# Nanobody variants against the Vibrio pEK499-p136 HEPN domain-containing protein

Target, the pEK499-p136 HEPN domain-containing protein from Vibrio: MDSEGMEALAVSKSNVSTIVWATLCLEQKMERVLTDFFFGKFCGFDPKRHLFEKELLESSAMQFSFKKKLVQKVCVEHQGLSGKKSSKLQGALKRVMEVRNAFAHGQMTLDAKDGVVLNFYSGEHKKFRLNEKFWLNVEADFQTAEELLSEIIT

Starting nanobody, numbered sequentially along the chain: QVQLVETGGGLVQPGGSLRLSCTASGFHFSYLYMNWVRQAPGKGLEWLSSIGLSNTSTTYADSVKGRFTISRDNAKNTLYLQMNSLQPDDTAVYFCARSEGMYQYGPFDYWGQGTQVTVSS

Folding the sequences together gives this model.
């Protein structure tokens, strides 16, 4: 009984690094959307683009949520996604950010009734049950965000 | 104990089809990405395909795209590879491999023993 719960806990901990890595990859795609919008798609060196990428986009002051907002504005201006697809992208990115933040600040526990649980604080005490449905939903949100961002990048 | 057991290999004529199965035990199969990898005689390992947690999350190497289909049945803890339009160059030992997490391409922490596929007239 508890050995199955301990195995599920171990697998859940292994999946945390995947979430962190996938979130960084999504962030890089958002940055590419932004640089392509402001500077066009170039293969050569551009000092202004390099400065923008290295000093603004990669800075700790420019957070995931701010990049998400800018991408939404770019979608409106560039008309790269339909309004429905843009809204779907924003929802997926929001949920990805919420999951990443929960793992960054939360604690995994093994509960007798709920199985593996991620407990965290976000304005109030919250929890995620880390079951099959949770992991499927996480994967779906990352896949949706990746596909729609890639559609913009063309 | 984590176990992965491949079945379904054999001898097939060029243009033929084969379906490989990989039965998993000893872990929560539905939480992890799974992969097919092959090793042709005298060659290194070649990643073929990855599948995420559902059948809608699939990726393929260019060499097999359009001919091979990866799928999974989470209720049966089984991974599948449907191989169509087989050519002599597809002759290899085929391995099912578990990703360490939600990773495409690897790294892989557990492997099956492999199943031989031979494509010969």
């Amino acid at each position: 009984m508890d050995s199955e719960g301990m195995e599920a806990l171990a697998v859940s901990k292994s999946n945390v690094s995947t979430i962190v890595w996938a979130t960084l990859c999504l962030e890089q795609k958002m940055e590419r959307v932004l640089t392509d919008f402001f500077f066009g798609k170039f293969c050569g060196f551009d000092p202004k683009r390099h400065l923008f990428e290295k000093e603004l986009l990669e800075s700790s002051a420019m957070q995931f949520s701010f990049k998400k907002k800018l991408v939404q504005k770019v979608c409106v201006e560039h008309q790269g996604l339909s309004g429905k697809k843009s809204s779907k992208l924003q929802g997926a990115l929001k949920r990805v950010m919420e999951v990443r933040n929960a793992f960054a600040h939360g604690q995994m526990t093994l509960d007798a009734k709920d199985g593996v649980v991620l407990n965290f604080y976000s304005g109030e005490h919250k929890k995620f049950r880390l079951n099959e449905k949770f992991w499927l939903n996480v994967e779906a949100d990352f896949q949706t965000a990746e596909e729609l961002l890639s559609e913009i990048i063309t | 104990q984590v176990q992965l057991v491949e079945t379904g290999g054999g001898l097939v004529q060029p243009g033929g089809s084969l379906r490989l199965s990989c039965t998993a035990s000893g872990f929560h199969f539905s939480y992890l990405y799974m992969n097919w990898v092959r090793q042709a005689p005298g060659k290194g390992l070649e990643w073929l395909s990855s599948i995420g947690l559902s059948n809608t999350s699939t990726t393929y190497a260019d060499s097999v795209k359009g001919r091979f289909t990866i799928s999974r049945d989470n209720a049966k803890n089984t991974l599948y590879l449907q191989m169509n339009s087989l050519q002599p160059d597809d002759t290899a030992v085929y391995f099912c491999a578990r990703s360490e997490g939600m990773y495409q391409y690897g790294p892989f922490d557990y492997w099956g023993q492999g199943t031989q596929v031979t494509v010969s007239s």

All structures and binding outcomes here are computed predictions, not measurements.

## Step 1: S30K

With S30K in CDR1, the modelled interface deteriorates, and the starting nanobody remains the parent sequence. Binder Ser30 rests against target Glu132, whereas the variant cannot be placed reliably. Although lysine complements the glutamate's charge, it may be too long for this position.

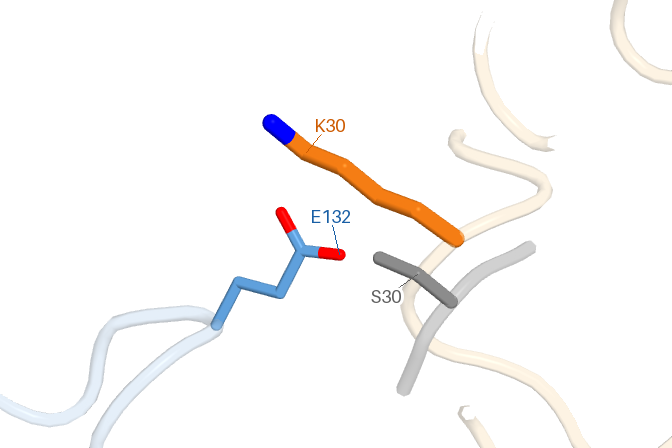
S30K beside target Glu132, with the old side chain gray, the new one orange and target residues blue. Throughout, dashed lines are the polar contacts of just the one model drawn; a bond that most other predictions lack is treated as absent in the text.

## Step 2: M102V

M102V in CDR3 is expected to hurt. Binder Met102 lies against target Asn15, Thr18, Trp135 and Glu139, and its backbone hydrogen-bonds to Thr18. Valine yields no dependable binding geometry, perhaps because a short, branched side chain cannot span these helical residues.

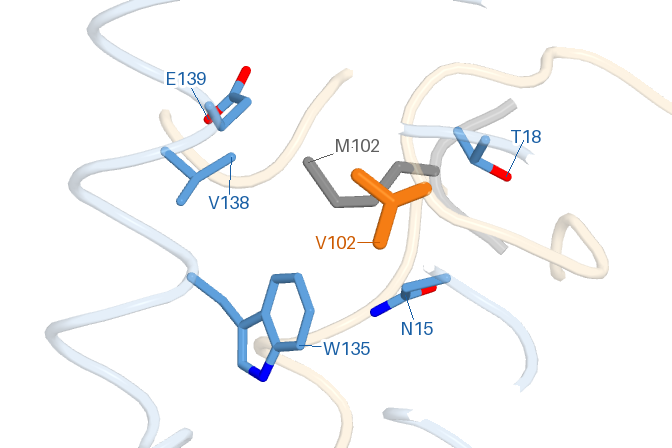
M102V with target Asn15, Thr18, Trp135, Val138 and Glu139.

## Step 3: L53D

The CDR2 variant L53D is expected to be a weaker binder. Binder Leu53 contacts target Trp135, Leu136 and Glu139, with a backbone hydrogen bond to the last. The variant's placement is uncertain; aspartate probably sacrifices hydrophobic packing while bringing negative charge near Glu139.

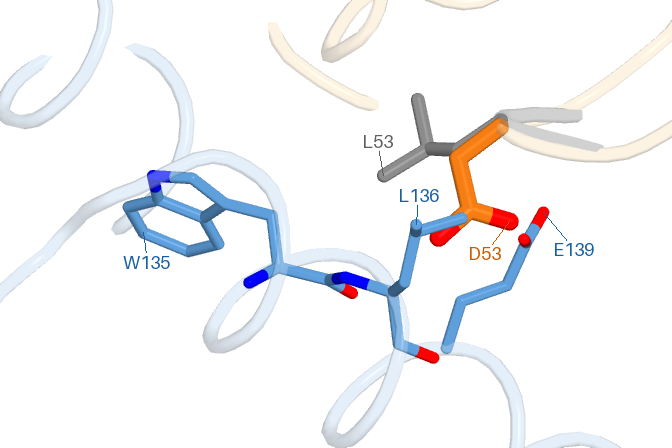
L53D laid onto the earlier design's pose, with target Trp135, Leu136 and Glu139.

## Step 4: S57D

The modelled interface deteriorates with S57D in CDR2. Binder Ser57 hydrogen-bonds to target Glu139, but no trustworthy complex emerges with aspartate. Replacing a hydroxyl donor with a carboxylate plausibly turns attraction into repulsion.

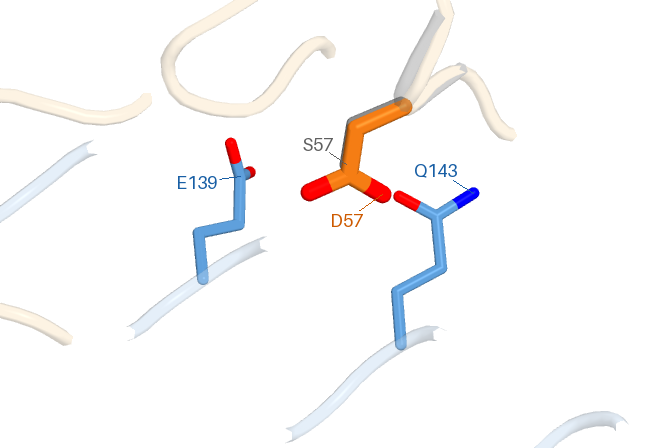
S57D laid onto the earlier design's pose, with target Glu139 and Gln143.

## Step 5: H28K and E100N

Together, H28K in CDR1 and E100N in CDR3 are expected to help, and both enter the parent sequence. Binder His28 touches target Glu4 and Ala8 and hydrogen-bonds to Glu7 through backbone and side chain; Lys28 retains only the Ala8 contact. The backbone of binder Glu100 hydrogen-bonds to target Ser14, which Asn100 merely grazes.

These losses do not explain the gain. A more positive binder may suit this glutamate-rich surface, but neither edit can be credited alone.

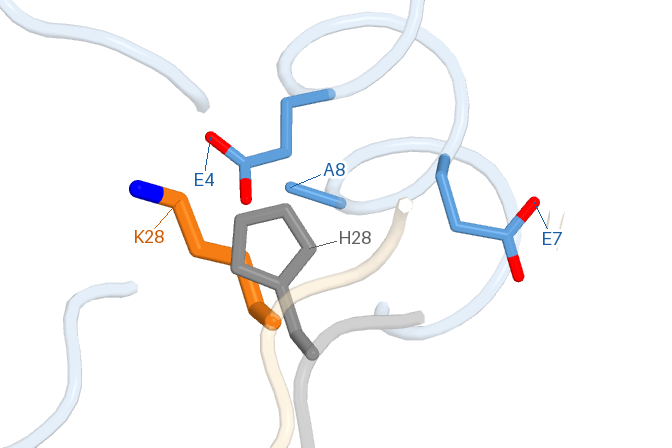
H28K with target Glu4, Glu7 and Ala8.

## Step 6: M102T

M102T is expected to give a much weaker binder. In the parent sequence, Met102 sits against target Asn15, Thr18, Trp135 and Glu139, its backbone now bonded to Asn15. Threonine leaves the complex poorly defined. It is short and branched like valine, and its hydroxyl is probably a poor partner for Trp135.

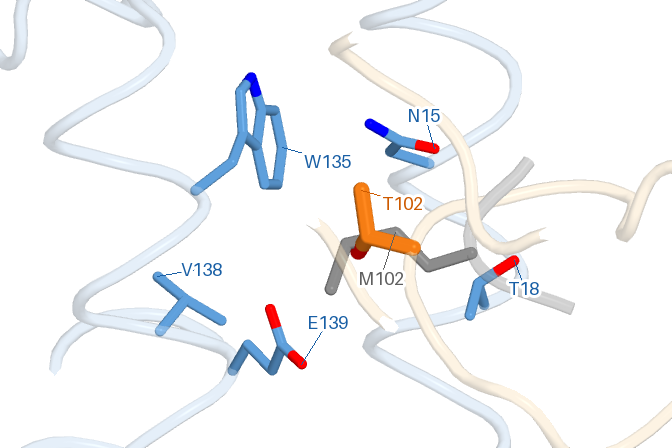
M102T with target Asn15, Thr18, Trp135, Val138 and Glu139.

## Step 7: G101N

G101N in CDR3 is expected to hurt. Binder Gly101 only brushes target Ser14, Asn15 and Thr18, while Asn101 adds a hydrogen bond to Thr18. The added bond does not account for the decline; the loop may need glycine's small size or backbone freedom.

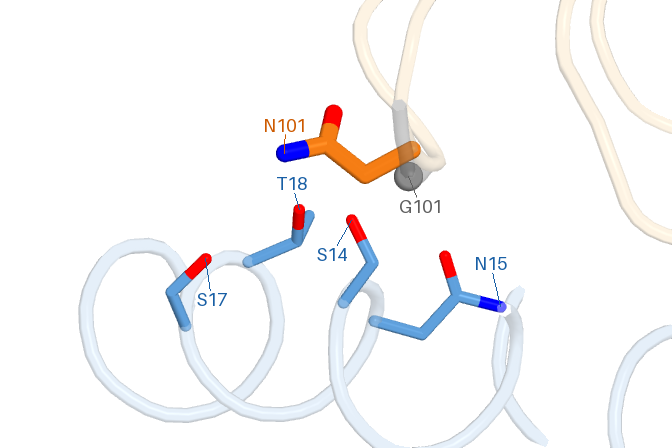
G101N with target Ser14, Asn15, Ser17 and Thr18.

## Step 8: Y31H

With Y31H in CDR1, the modelled interface deteriorates sharply. Binder Tyr31 nestles against target Val11, Asn131, Glu132 and Trp135 and hydrogen-bonds to the backbone of Leu130. The histidine variant has no reliable placement, suggesting that a smaller, more polar ring fills this site poorly.

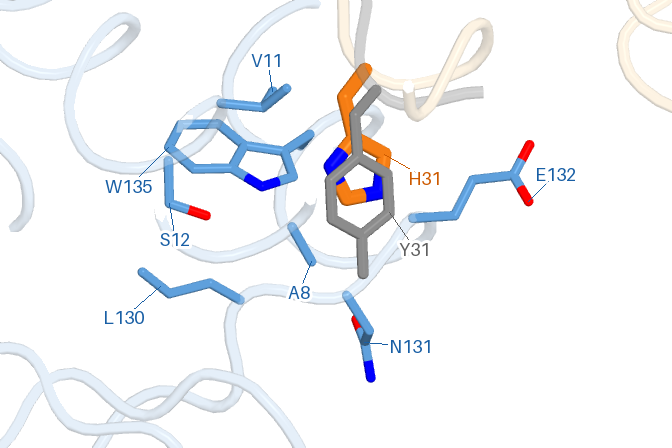
Y31H with target Ala8, Val11, Ser12, Leu130, Asn131, Glu132 and Trp135.

## Step 9: L32Y

L32Y in CDR1 greatly improves the modelled interface and joins the parent sequence. Binder Leu32 contacts only target Val11. Tyr32 keeps that contact and also leans on and hydrogen-bonds to target Glu7, so its ring and hydroxyl appear well matched to adjoining nonpolar and acidic residues.

Elsewhere, the backbones of binder Lys28 and Ser54 gain hydrogen bonds to target Glu7 and Glu139, respectively. Binder Tyr31 gains contact with target Ala8 but loses its bond to Leu130, while binder Phe27 draws back from Glu7 and Lys28 from Ala8.

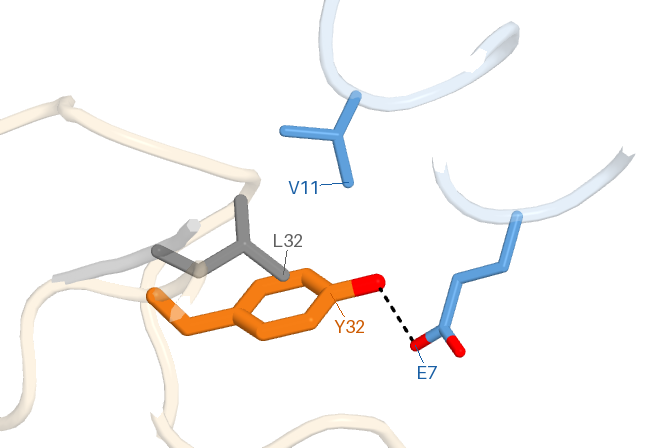
L32Y with target Glu7 and Val11.

## Step 10: F108I

A weaker binder is expected from F108I in CDR3. Neither Phe108 nor Ile108 makes sustained contact with the target, so the contacts offer no explanation. The aromatic ring may support the loop's shape from within the nanobody.

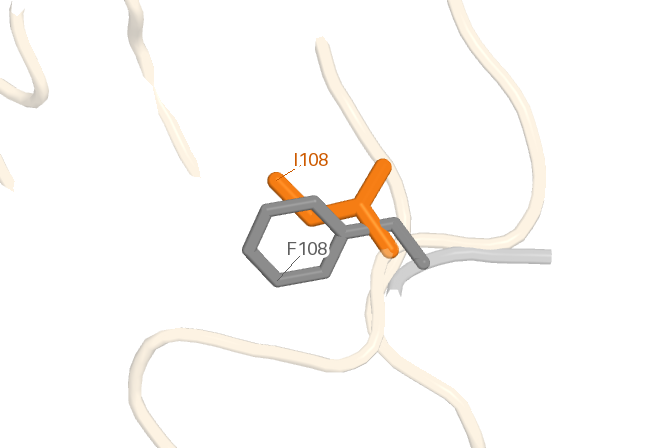
F108I, with no target residue close enough to be drawn.

## Step 11: G52P

The modelled interface deteriorates with G52P in CDR2. Binder Gly52 scarcely reaches target Glu139, whereas Pro52 presses against it. Binder Ser57 gains packing and a hydrogen bond with target Gln143, while binder Thr56 loses its backbone bond to that residue. Proline's rigidity may shift the loop unfavorably.

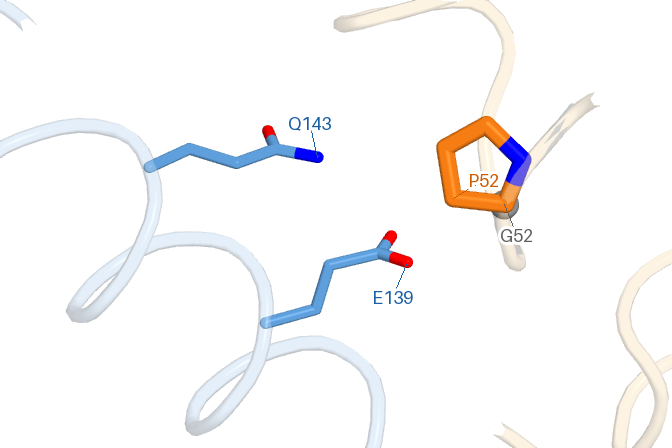
G52P with target Glu139 and Gln143.

## Step 12: M102R

M102R is expected to hurt severely. Binder Met102 here contacts target Asn15, Trp135 and Glu139, with backbone hydrogen bonds to Asn15 and Thr18. Arginine gives no credible arrangement despite the nearby glutamate. Taken with valine and threonine, this suggests that the site needs a slender, nonpolar side chain as well as reach.

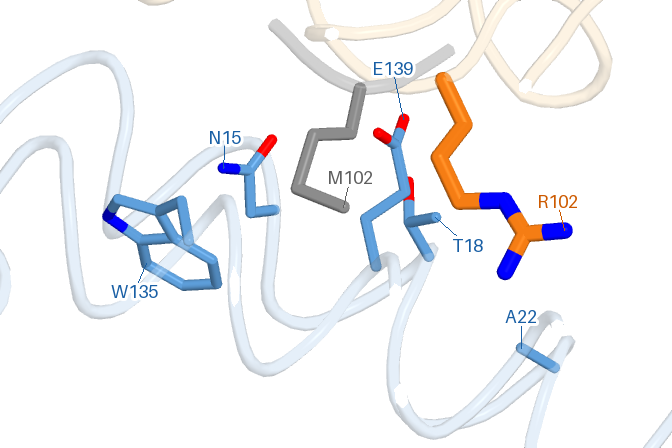
M102R laid onto the earlier design's pose, with target Asn15, Thr18, Ala22, Trp135 and Glu139.

## Step 13: Y33A

The CDR1 variant Y33A is expected to be a stronger binder and becomes the parent sequence. Binder Tyr33 hydrogen-bonds to target Glu139, whereas Ala33 has no lasting target contact. Binder Tyr103 settles against target Thr18 as binder Met102 loses its backbone bond there. These contacts do not clearly explain the gain; removing bulk may let neighboring loops seat better.

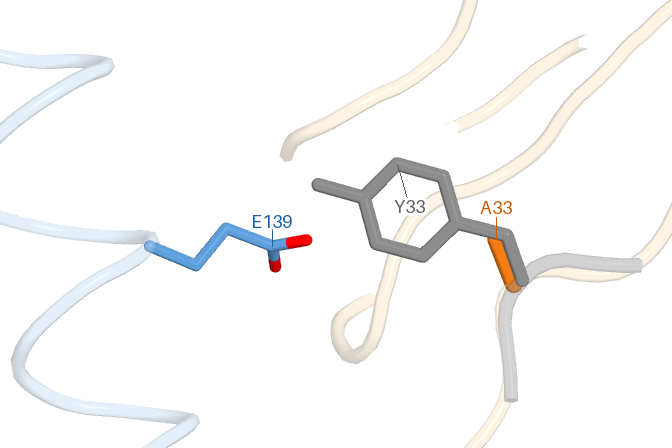
Y33A with target Glu139.

## Step 14: K28T

K28T leaves the modelled interface about as good as before and is not retained. Binder Lys28 forms a salt bridge with target Glu132 and a backbone hydrogen bond to Glu7. Thr28 keeps the backbone bond, adds a side-chain bond to Glu7 and rests against Glu132, while binder Tyr31 gains contact with target Glu7 and Asn131. These additions may offset the lost salt bridge.

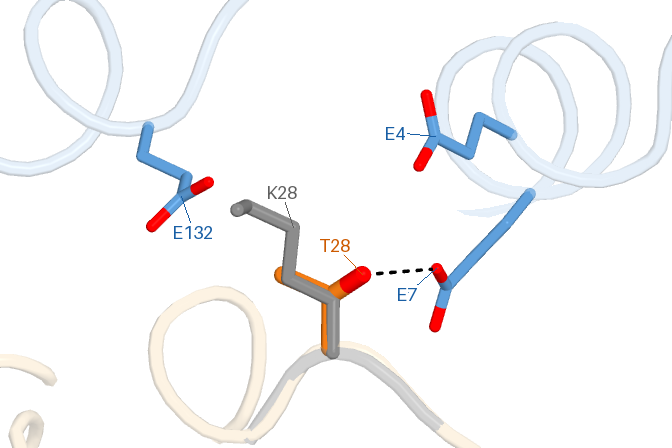
K28T with target Glu4, Glu7 and Glu132.

## Step 15: Y32M and L53I

In combination, Y32M and L53I are expected to hurt. Binder Met32 still touches target Val11 but lacks tyrosine's packing and hydrogen bond with Glu7. Binder Ile53 preserves leucine's contacts with target Trp135, Leu136 and Glu139.

Binder Lys28 trades its backbone bond to Glu7 for contact with target Ala8 and a salt bridge to Glu4. Hydrogen bonds from binder Ser30 to target Glu132 and from the binder Asn100 backbone to target Ser14 also disappear. Y32M seems the likelier cause, although neither edit is tested alone.

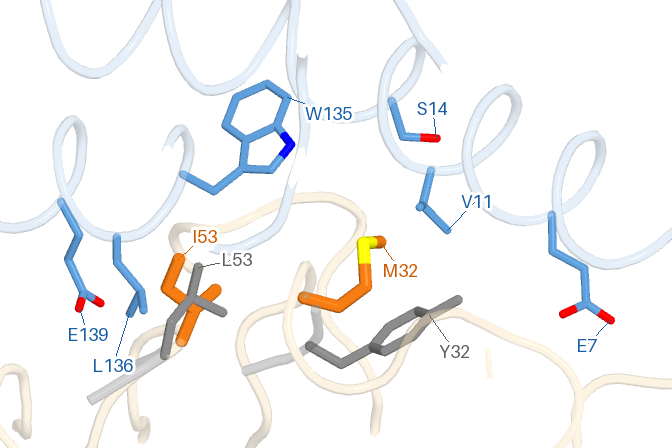
Y32M and L53I with target Glu7, Val11, Ser14, Trp135, Leu136 and Glu139.

## Step 16: S30T

S30T is expected to make little difference, and the parent sequence keeps serine. Both residues touch and hydrogen-bond to target Glu132, and binder Thr30 also reaches target Leu136. Binder Lys28 gains a salt bridge to target Glu4 and contact with Glu7. The extra contacts bring no evident benefit, suggesting that a small hydroxyl side chain suffices.

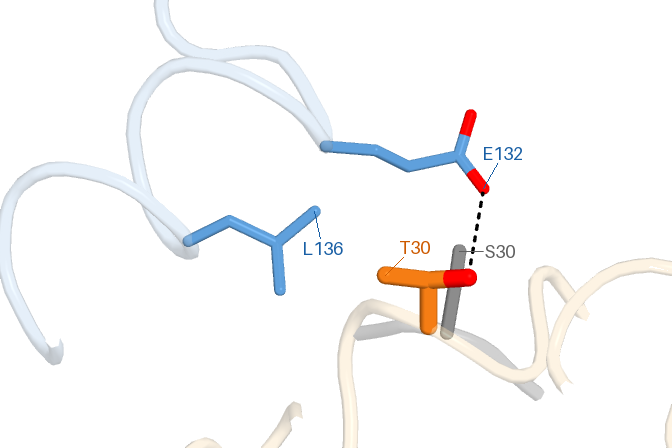
S30T with target Glu132 and Leu136.

## Step 17: S57D

When S57D is made in the current parent sequence, the modelled interface deteriorates greatly. Binder Ser57 lies against target Glu139. Asp57 contacts Glu139 and Gln143 but places its negative charge close to the glutamate's. Repulsion probably outweighs the added packing, including that of binder Tyr31 on target Asn131, consistent with step 4.

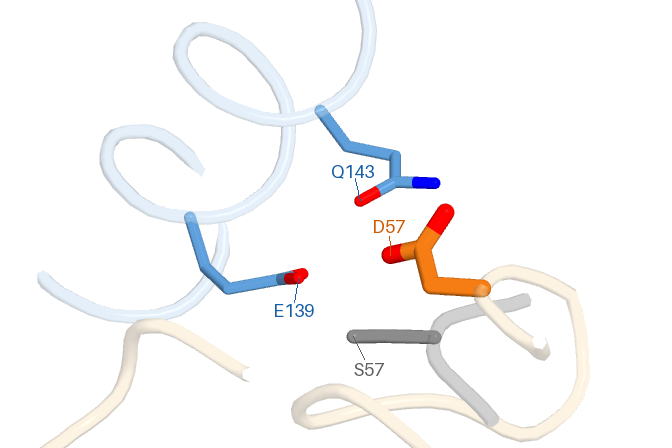
S57D with target Glu139 and Gln143.

## Step 18: F27H

Predicted binding is essentially unchanged by F27H in CDR1, which is not carried forward. Binder Phe27 and His27 each only skim target Glu7, and binder Lys28 gains packing against target Glu132. This peripheral position appears to accept either ring.

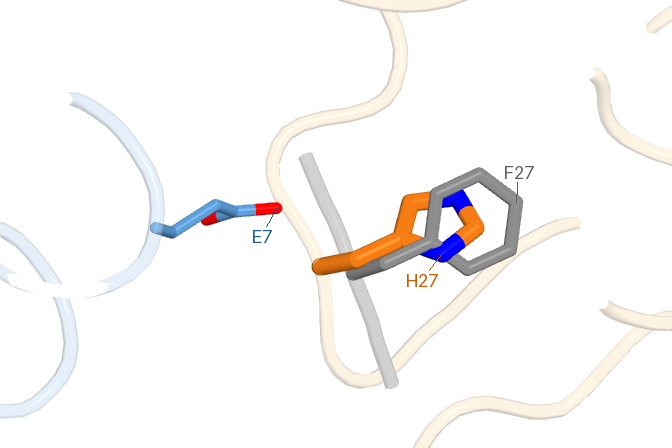
F27H with target Glu7.

## The design with H28K, L32Y, Y33A and E100N

The best design overall has a confidently modelled interface and is expected to be a much stronger binder than the start.

Final sequence: QVQLVETGGGLVQPGGSLRLSCTASGFKFSYYAMNWVRQAPGKGLEWLSSIGLSNTSTTYADSVKGRFTISRDNAKNTLYLQMNSLQPDDTAVYFCARSNGMYQYGPFDYWGQGTQVTVSS

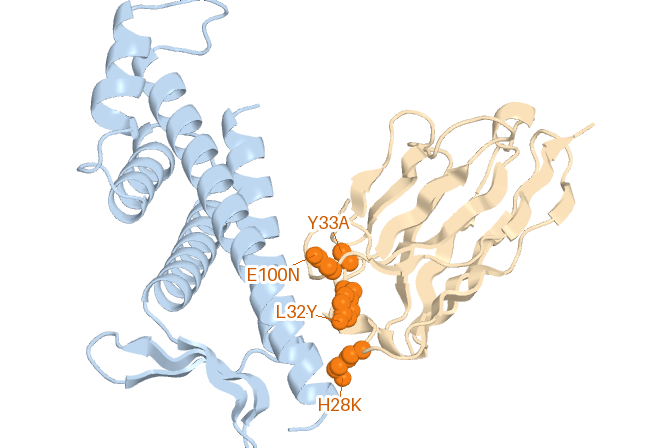
The whole final complex, with the target pale blue, the binder pale orange and side chains that differ from the start as orange spheres.

On this helical, acidic surface, the predictions favor nonpolar packing bordered by hydrogen bonds. They favor binder Tyr31 against target Ala8, Val11 and Glu132, and binder Tyr32 across target Val11 and Glu7. They also favor a hydrophobic residue such as leucine at binder position 53, against target Trp135 and Leu136, and flexible methionine at 102, among target Asn15, Thr18, Trp135 and Glu139. Around this core, the preferred binder residues are serine or threonine at 30, lysine or threonine at 28, uncharged serine at 57 and small alanine at 33.

The predictions disfavor aspartate at binder positions 53 and 57, near target Glu139, as well as lysine at 30, histidine at 31, and short, branched or charged replacements for Met102. They also favor keeping binder Gly52, Gly101 and Phe108, although these make little or no contact with the target.